Scientist: An arginine in a loop of the target, a DUF4873 domain-containing protein from Pseudonocardiaceae, sits cradled by the light chain of our antibody Fv.

Target: MSADDEDGYTGPAQVVVEGTEIAVEVELRGHFQPIDGYYRWYGRIAPNAELDRLCGGRRKKGEIRTPDGSATGELSDPDPWGRYRILGTSTPPFTVPTTLAAVPE

Starting Fv: VH: EVQLVESGGGLVQPGGSLKLSCAASGFTFSDFYMNWVRQAPGKGLEWVARIEDMIMFYDTYYADSVKDRFTISRDDSKNTAYLQMNNLKTEDTAVYYCARQDPGEGYDFDYWGQGTLVTVSS VL: QTVVTQEPSLTVSPGGTVTLTCGSSTGAITDDDYVNWVQQKPGQAPRGLIGSTSNRFSGTPARFSGSLLGGKAALTLSGVQPEDEAEYYCLLLLFGEDVFGGGTKLTVL

Modelled complex:
Amino acid sequence: MSADDEDGYTGPAQVVVEGTEIAVEVELRGHFQPIDGYYRWYGRIAPNAELDRLCGGRRKKGEIRTPDGSATGELSDPDPWGRYRILGTSTPPFTVPTTLAAVPE
Amino acid sequence: EVQLVESGGGLVQPGGSLKLSCAASGFTFSDFYMNWVRQAPGKGLEWVARIEDMIMFYDTYYADSVKDRFTISRDDSKNTAYLQMNNLKTEDTAVYYCARQDPGEGYDFDYWGQGTLVTVSS
Amino acid sequence: QTVVTQEPSLTVSPGGTVTLTCGSSTGAITDDDYVNWVQQKPGQAPRGLIGSTSNRFSGTPARFSGSLLGGKAALTLSGVQPEDEAEYYCLLLLFGEDVFGGGTKLTVL
Repeated sequence: MSADDEDGYTGPAQVVVEGTEIAVEVELRGHFQPIDGYYRWYGRIAPNAELDRLCGGRRKKGEIRTPDGSATGELSDPDPWGRYRILGTSTPPFTVPTTLAAVPE
Repeated sequence: EVQLVESGGGLVQPGGSLKLSCAASGFTFSDFYMNWVRQAPGKGLEWVARIEDMIMFYDTYYADSVKDRFTISRDDSKNTAYLQMNNLKTEDTAVYYCARQDPGEGYDFDYWGQGTLVTVSS
Repeated sequence: QTVVTQEPSLTVSPGGTVTLTCGSSTGAITDDDYVNWVQQKPGQAPRGLIGSTSNRFSGTPARFSGSLLGGKAALTLSGVQPEDEAEYYCLLLLFGEDVFGGGTKLTVL
């Protein structure tokens, strides 16, 4: 039985934008979206001046790397506190817990 | 086939209001972002507003030229996007197009409607 | 204030090759940017051609190709046809808004 409906990762990560790897702090979440049938993940990246410079006010493709995986997403739309939005519609950059581990025969 | 059909354009005096509709068919409307783009007579294209999908909490974005006067909205149960335009000015005179944007495919602006004319004149 | 700049007009002979460019006032356009190309024929609604810099949409003829060239997005038409006479817009995706270039009027003579 699945214990939770919501997956995620909070902690240190790296973002690769414009070929530059930047150490960042992230809060990521994700879940299966019944409407479109894809796994969606999204979250926020703590303010980072190098990220501000590299994005330059543009929506950017960026790779996010956590200890548990990596994925490409869209970097955009920093909030008033400078936290960047990141989202993706592919395999997330973190482990998705299985519901109940199947018992092998 | 994908179709987008705009309606609600017309003649209005400065300071007036109009509400445009963009009726969608031929695709799963709720999976897409919707945009309004306008074109003044003899001029180029100008992006006006975007509304994102439910996954992105229906977040909205506006060009500075229309911010606080225009409101984009959507009703996924009716497959329709809307643009409420208030305090209209003569420089808002344009053909208004709706365009869908695919968040699953590079945020591409792939399909456009045929447009509806808004004329703001005394 | 990001300004997206395109050539105002270009002329090409039928069967010829022409490249339209799209530059940004805020620096080079790279593979990590989101760029679309849109065609508008005289008296018609716009039509999407290319997204993600180089990805042709369904129905876009193979003679249209998108690329990066010298820090700009580029649209190349090879073997231009008379029906390609149109205005071509690039669109750059920014934070909080999106910006069209001024458009390039392509004349086929």

Colleague: That is R58. H: and L: mark the binder's heavy and light chains, target residues have no prefix, and numbering is sequential along each chain. Every structure and outcome here is computed from models of the complex, not measured.

Scientist: What does L:F95I do in CDR-L3?

Colleague: It comes out ahead in the prediction and becomes the reference, the running best on which edits build. Isoleucine gives up phenylalanine's contacts with C55, R59, S76 and D77, but keeps the backbone hydrogen bond to G57 and packing against G57, R58, P78 and Y84. A compact hydrophobe may fit more comfortably.

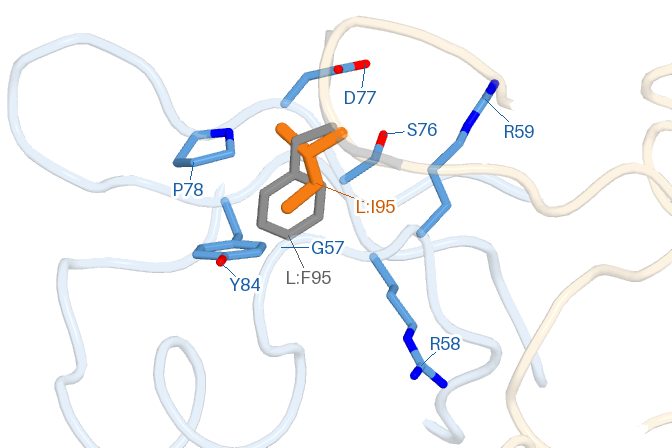
L:F95I beside G57, R58, P78 and Y84, with the old side chain gray, the new orange and target residues blue. Here and below, any dashes link polar atoms that lie close in one sampled model; the text follows the consensus of the predictions, so the two can differ.

Scientist: And H:D59Y/L:T26V?

Colleague: It falls far behind, with no reliable predicted pose. In CDR-L1, valine lacks the hydroxyl with which L:T26 can bond to R58, while H:D59 in CDR-H2 has no steady contact to lose. Either edit could be responsible.

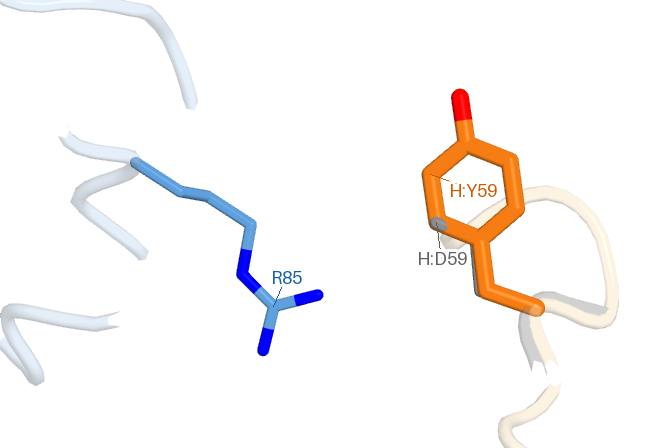
H:D59Y near R85, laid onto the reference's pose.

Scientist: What about H:R50I/L:L92V?

Colleague: That is predicted to destabilize the complex. CDR-H2 sheds a positive charge near R59, and CDR-L3 loses a glancing contact with R58. These contacts hardly explain the setback; perhaps the original residues support the binder's loops.

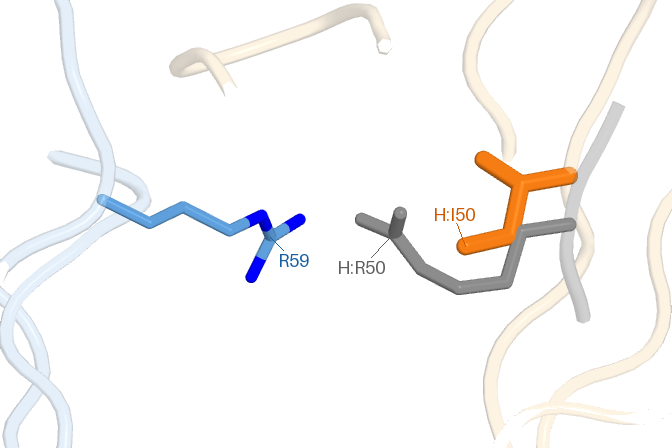
H:R50I near R59.

Scientist: How does H:D53W fare in CDR-H2?

Colleague: It comes out level, so the reference stays. A salt bridge with R40 gives way to packing against R40 and L87, while H:D31 picks up a bridge to R40, possibly compensating.

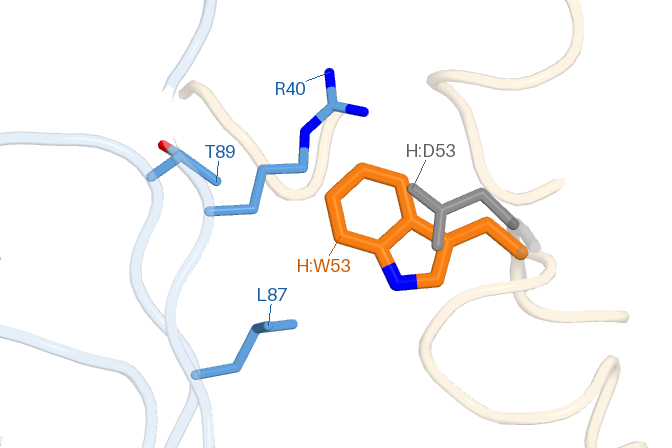
H:D53W with R40, L87 and T89.

Scientist: And H:D31S/L:S52G?

Colleague: This variant is predicted to stabilize the complex and becomes the reference. In CDR-H1, serine replaces a negative charge beside D36 with a hydrogen bond to it. The CDR-L2 glycine only grazes K61. Relieved repulsion is plausible, though neither edit is tested alone.

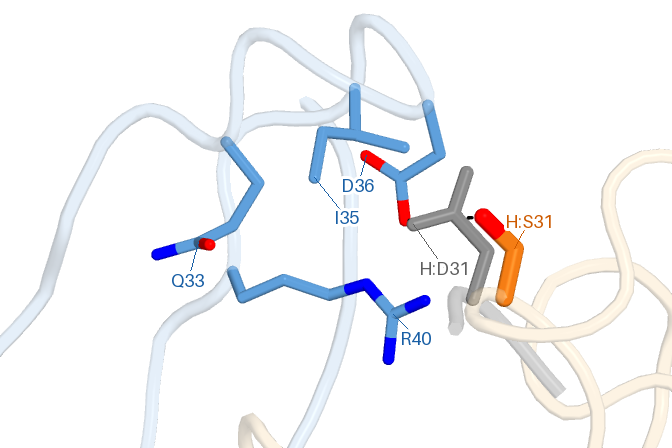
H:D31S with Q33, I35, D36 and R40.

Scientist: What happens with L:Y34W/L:L93W?

Colleague: The prediction puts it far behind. These CDR-L1 and CDR-L3 positions keep their partners, even adding a hydrogen bond to K60's backbone and packing against E74, respectively. The contacts don't explain the loss, though the bulky rings may strain the loops.

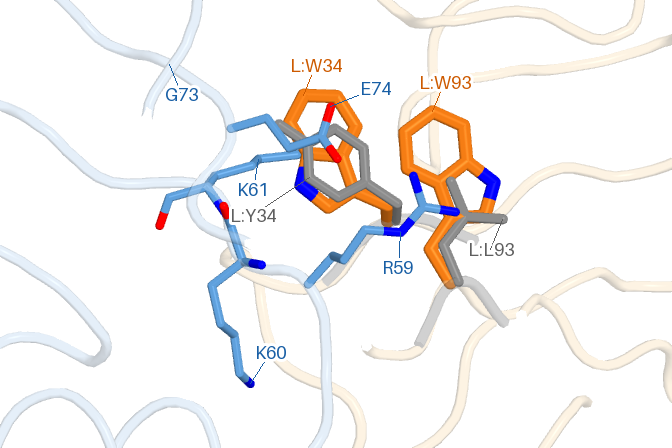
L:Y34W/L:L93W beside R59, K60, K61 and E74.

Scientist: How about H:F57M/H:Y107E?

Colleague: Little change is predicted, and it isn't kept. Neither residue at H:57 in CDR-H2 steadily touches the target. In CDR-H3, glutamate forfeits tyrosine's hydrogen bond to E74 and packing against E74 and L87, and brings like charges together. A new salt bridge from H:E52 to R59 may offset that.

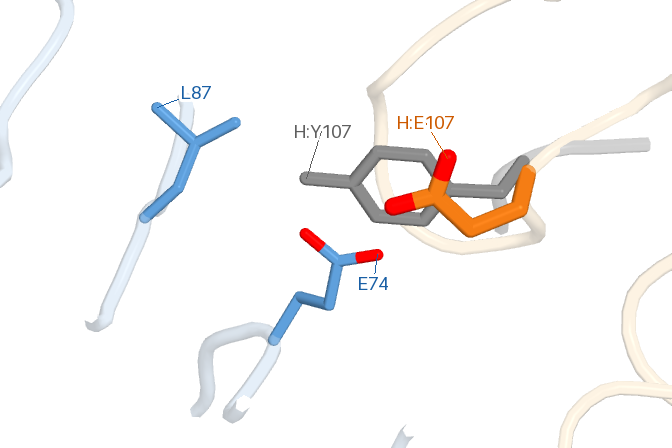
H:Y107E near E74 and L87.

Scientist: And H:Q101E/H:P103Q in CDR-H3?

Colleague: It comes out ahead in the prediction and is the new reference. Where H:Q101 has no steady contact, glutamate forms a salt bridge with R59, and L:D98 gains one too. H:103 only brushes R40 and T89 either way. Charge pairing probably helps, but the edits' contributions aren't separated.

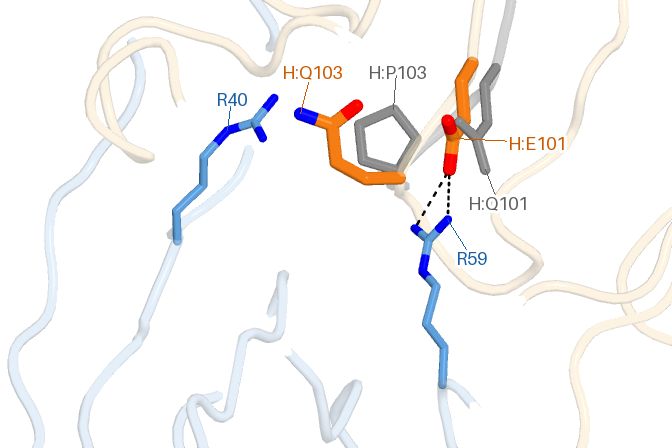
H:Q101E/H:P103Q with R40 and R59.

Scientist: What does H:M56H/L:D32Y do?

Colleague: It ties in the prediction, leaving the reference in place. In CDR-L1, tyrosine removes a like charge near E18, packs against V17 and bonds to the backbone of G19 instead of E18. In CDR-H2, histidine keeps methionine's contact with L87 but loses Y42 and R85. Gains and losses may cancel.

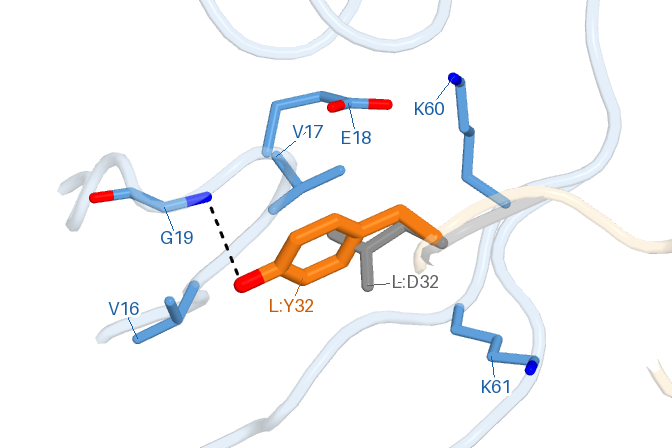
L:D32Y beside V17, E18, G19 and K61.

Scientist: And H:Y107E/L:G27R?

Colleague: Predicted stability is about the same, so neither edit stays. Glutamate trades the hydrogen bond to E74 for a salt bridge with R59, while lying near E74's negative charge. The CDR-L1 arginine preserves the backbone bond to R58 and reaches the backbones of R53 and L54, without evident net benefit.

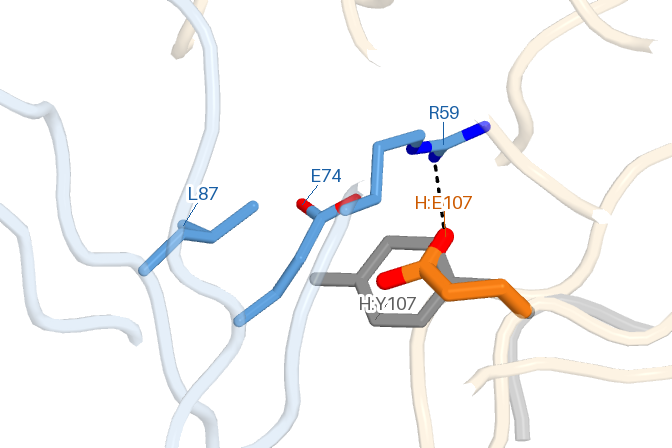
H:Y107E with R59, E74 and L87.

Scientist: What about L:D32E alone?

Colleague: It comes out even and is set aside. The longer side chain reaches V17, but the like charge near E18 remains, and neighbouring L:D31 loses its backbone bond to K61.

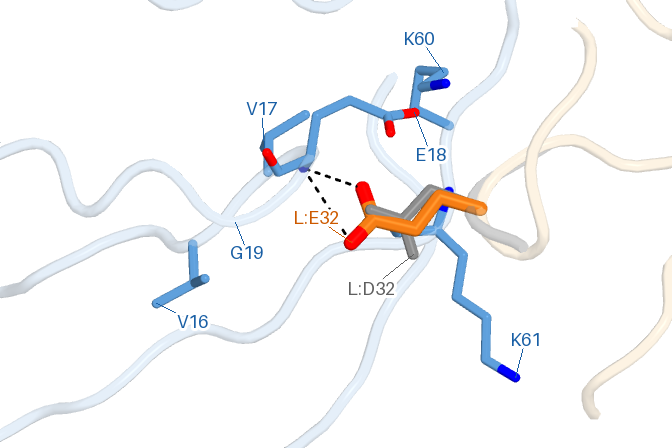
L:D32E beside V17, E18 and K61.

Scientist: And next door, L:D31E?

Colleague: The prediction barely moves, and the reference stands. This position bonds to K61 through its backbone, which either side chain allows.

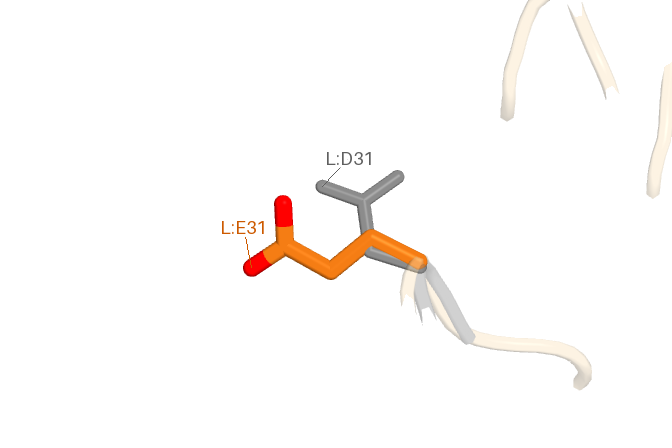
L:D31E, with no target residue close enough to draw.

Scientist: How does L:D33A/L:D98S fare?

Colleague: It is predicted to destabilize the complex greatly, and its pose is uncertain. In the reference, L:D33 in CDR-L1 forms salt bridges with R58 and K60, and L:D98 in CDR-L3 with R59. Removing both acids probably deprives this basic stretch of important partners, though their separate importance is unknown.

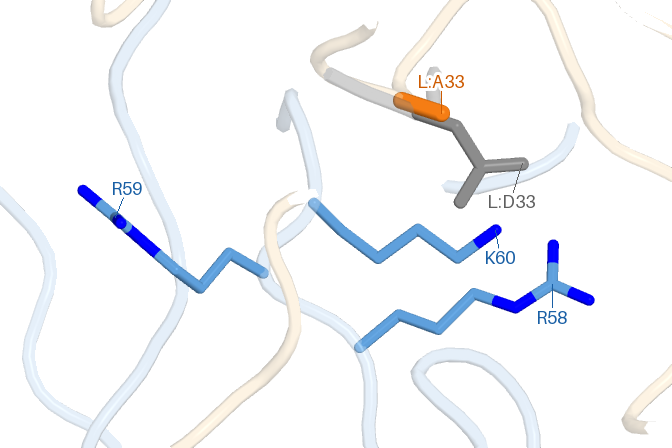
L:D33A near R58, R59 and K60, laid onto the reference's pose.

Scientist: What about H:E101R/L:L93I?

Colleague: That lands far behind in the prediction. Isoleucine keeps leucine's backbone bond and packing with R59, whereas arginine turns the H:101 salt bridge into a positive charge facing R59. Repulsion is the likelier cause, even though H:E52 and H:Y107 now engage R59.

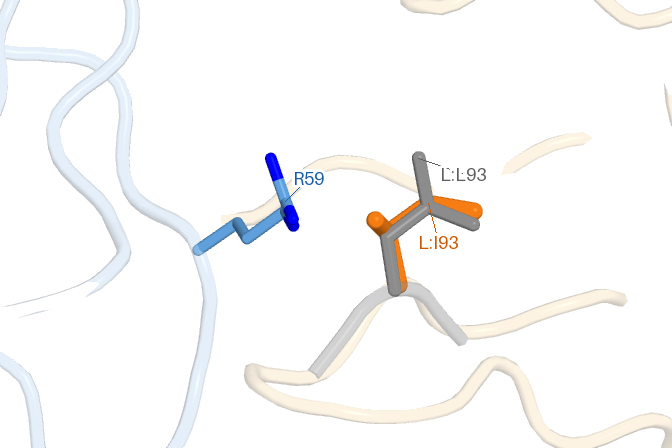
L:L93I beside R59.

Scientist: And H:Y107W/L:I95K?

Colleague: A less stable complex is predicted. Tryptophan packs against E74 and L87 but loses the hydrogen bond to E74. Lysine loses isoleucine's packing with R58 and Y84 and brings positive charge to an already basic loop. Either could hurt.

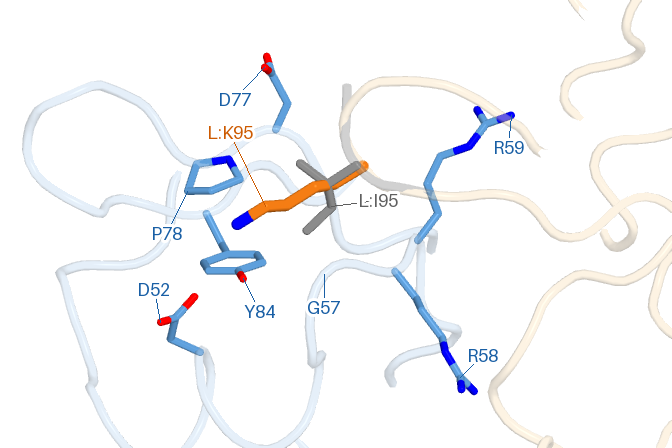
L:I95K with G57, R58, P78 and Y84.

Scientist: What does H:S31G/H:D59S do?

Colleague: It comes out level and isn't adopted. Glycine loses serine's packing against D36 and only skims R40, while H:D59S removes a like charge near D77 and H:I55 regains contact with Q33. These may balance.

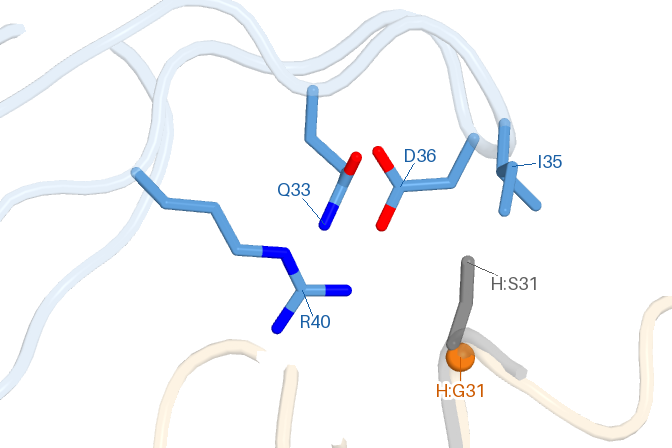
H:S31G with Q33, I35, D36 and R40.

Scientist: Which design is best overall?

Colleague: The one carrying H:D31S/H:Q101E/H:P103Q and L:S52G/L:F95I. It comes out far ahead of the start in the prediction, with a confidently modelled interface.

Final Fv: VH: EVQLVESGGGLVQPGGSLKLSCAASGFTFSSFYMNWVRQAPGKGLEWVARIEDMIMFYDTYYADSVKDRFTISRDDSKNTAYLQMNNLKTEDTAVYYCAREDQGEGYDFDYWGQGTLVTVSS VL: QTVVTQEPSLTVSPGGTVTLTCGSSTGAITDDDYVNWVQQKPGQAPRGLIGGTSNRFSGTPARFSGSLLGGKAALTLSGVQPEDEAEYYCLLLLIGEDVFGGGTKLTVL

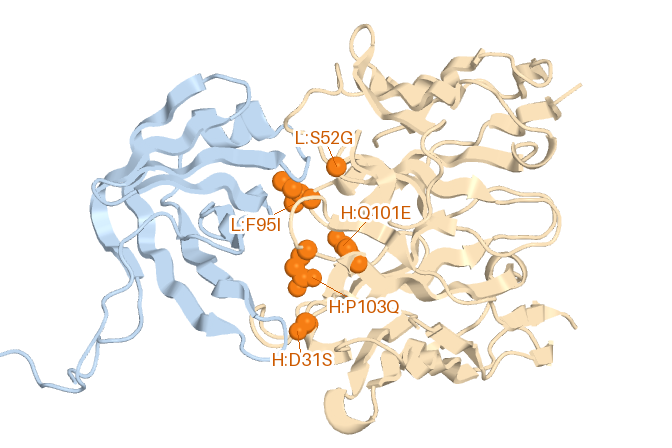
The final complex, target pale blue and binder pale orange, with side chains that differ from the start as orange spheres.

Scientist: So what does this target want from a binder?

Colleague: The predictions favor acids facing its basic stretch: L:D33 for R58 and K60, and H:E101 and L:D98 for R59. Small polar L:S24 and L:T26 hydrogen-bond to R58, while compact, hydrophobic L:I95 lies against P78 and Y84. On the heavy chain, they favor a small neutral residue at H:31 beside D36. The modelled interface also pairs H:E52 with R85 and H:D53 with R40, sets hydrophobic H:I55 and H:M56 against Y42, and bonds H:Y61 to D77. L:31 and L:32 tolerate a longer acid without gain.

Judging from paired edits, the predictions argue against positive charge at H:101 or L:95, stripping the acids from L:33 and L:98, and tryptophans at both L:34 and L:93. They also disfavor H:D59Y/L:T26V and H:R50I/L:L92V, the latter a reminder that removing an apparent repulsion doesn't guarantee a gain.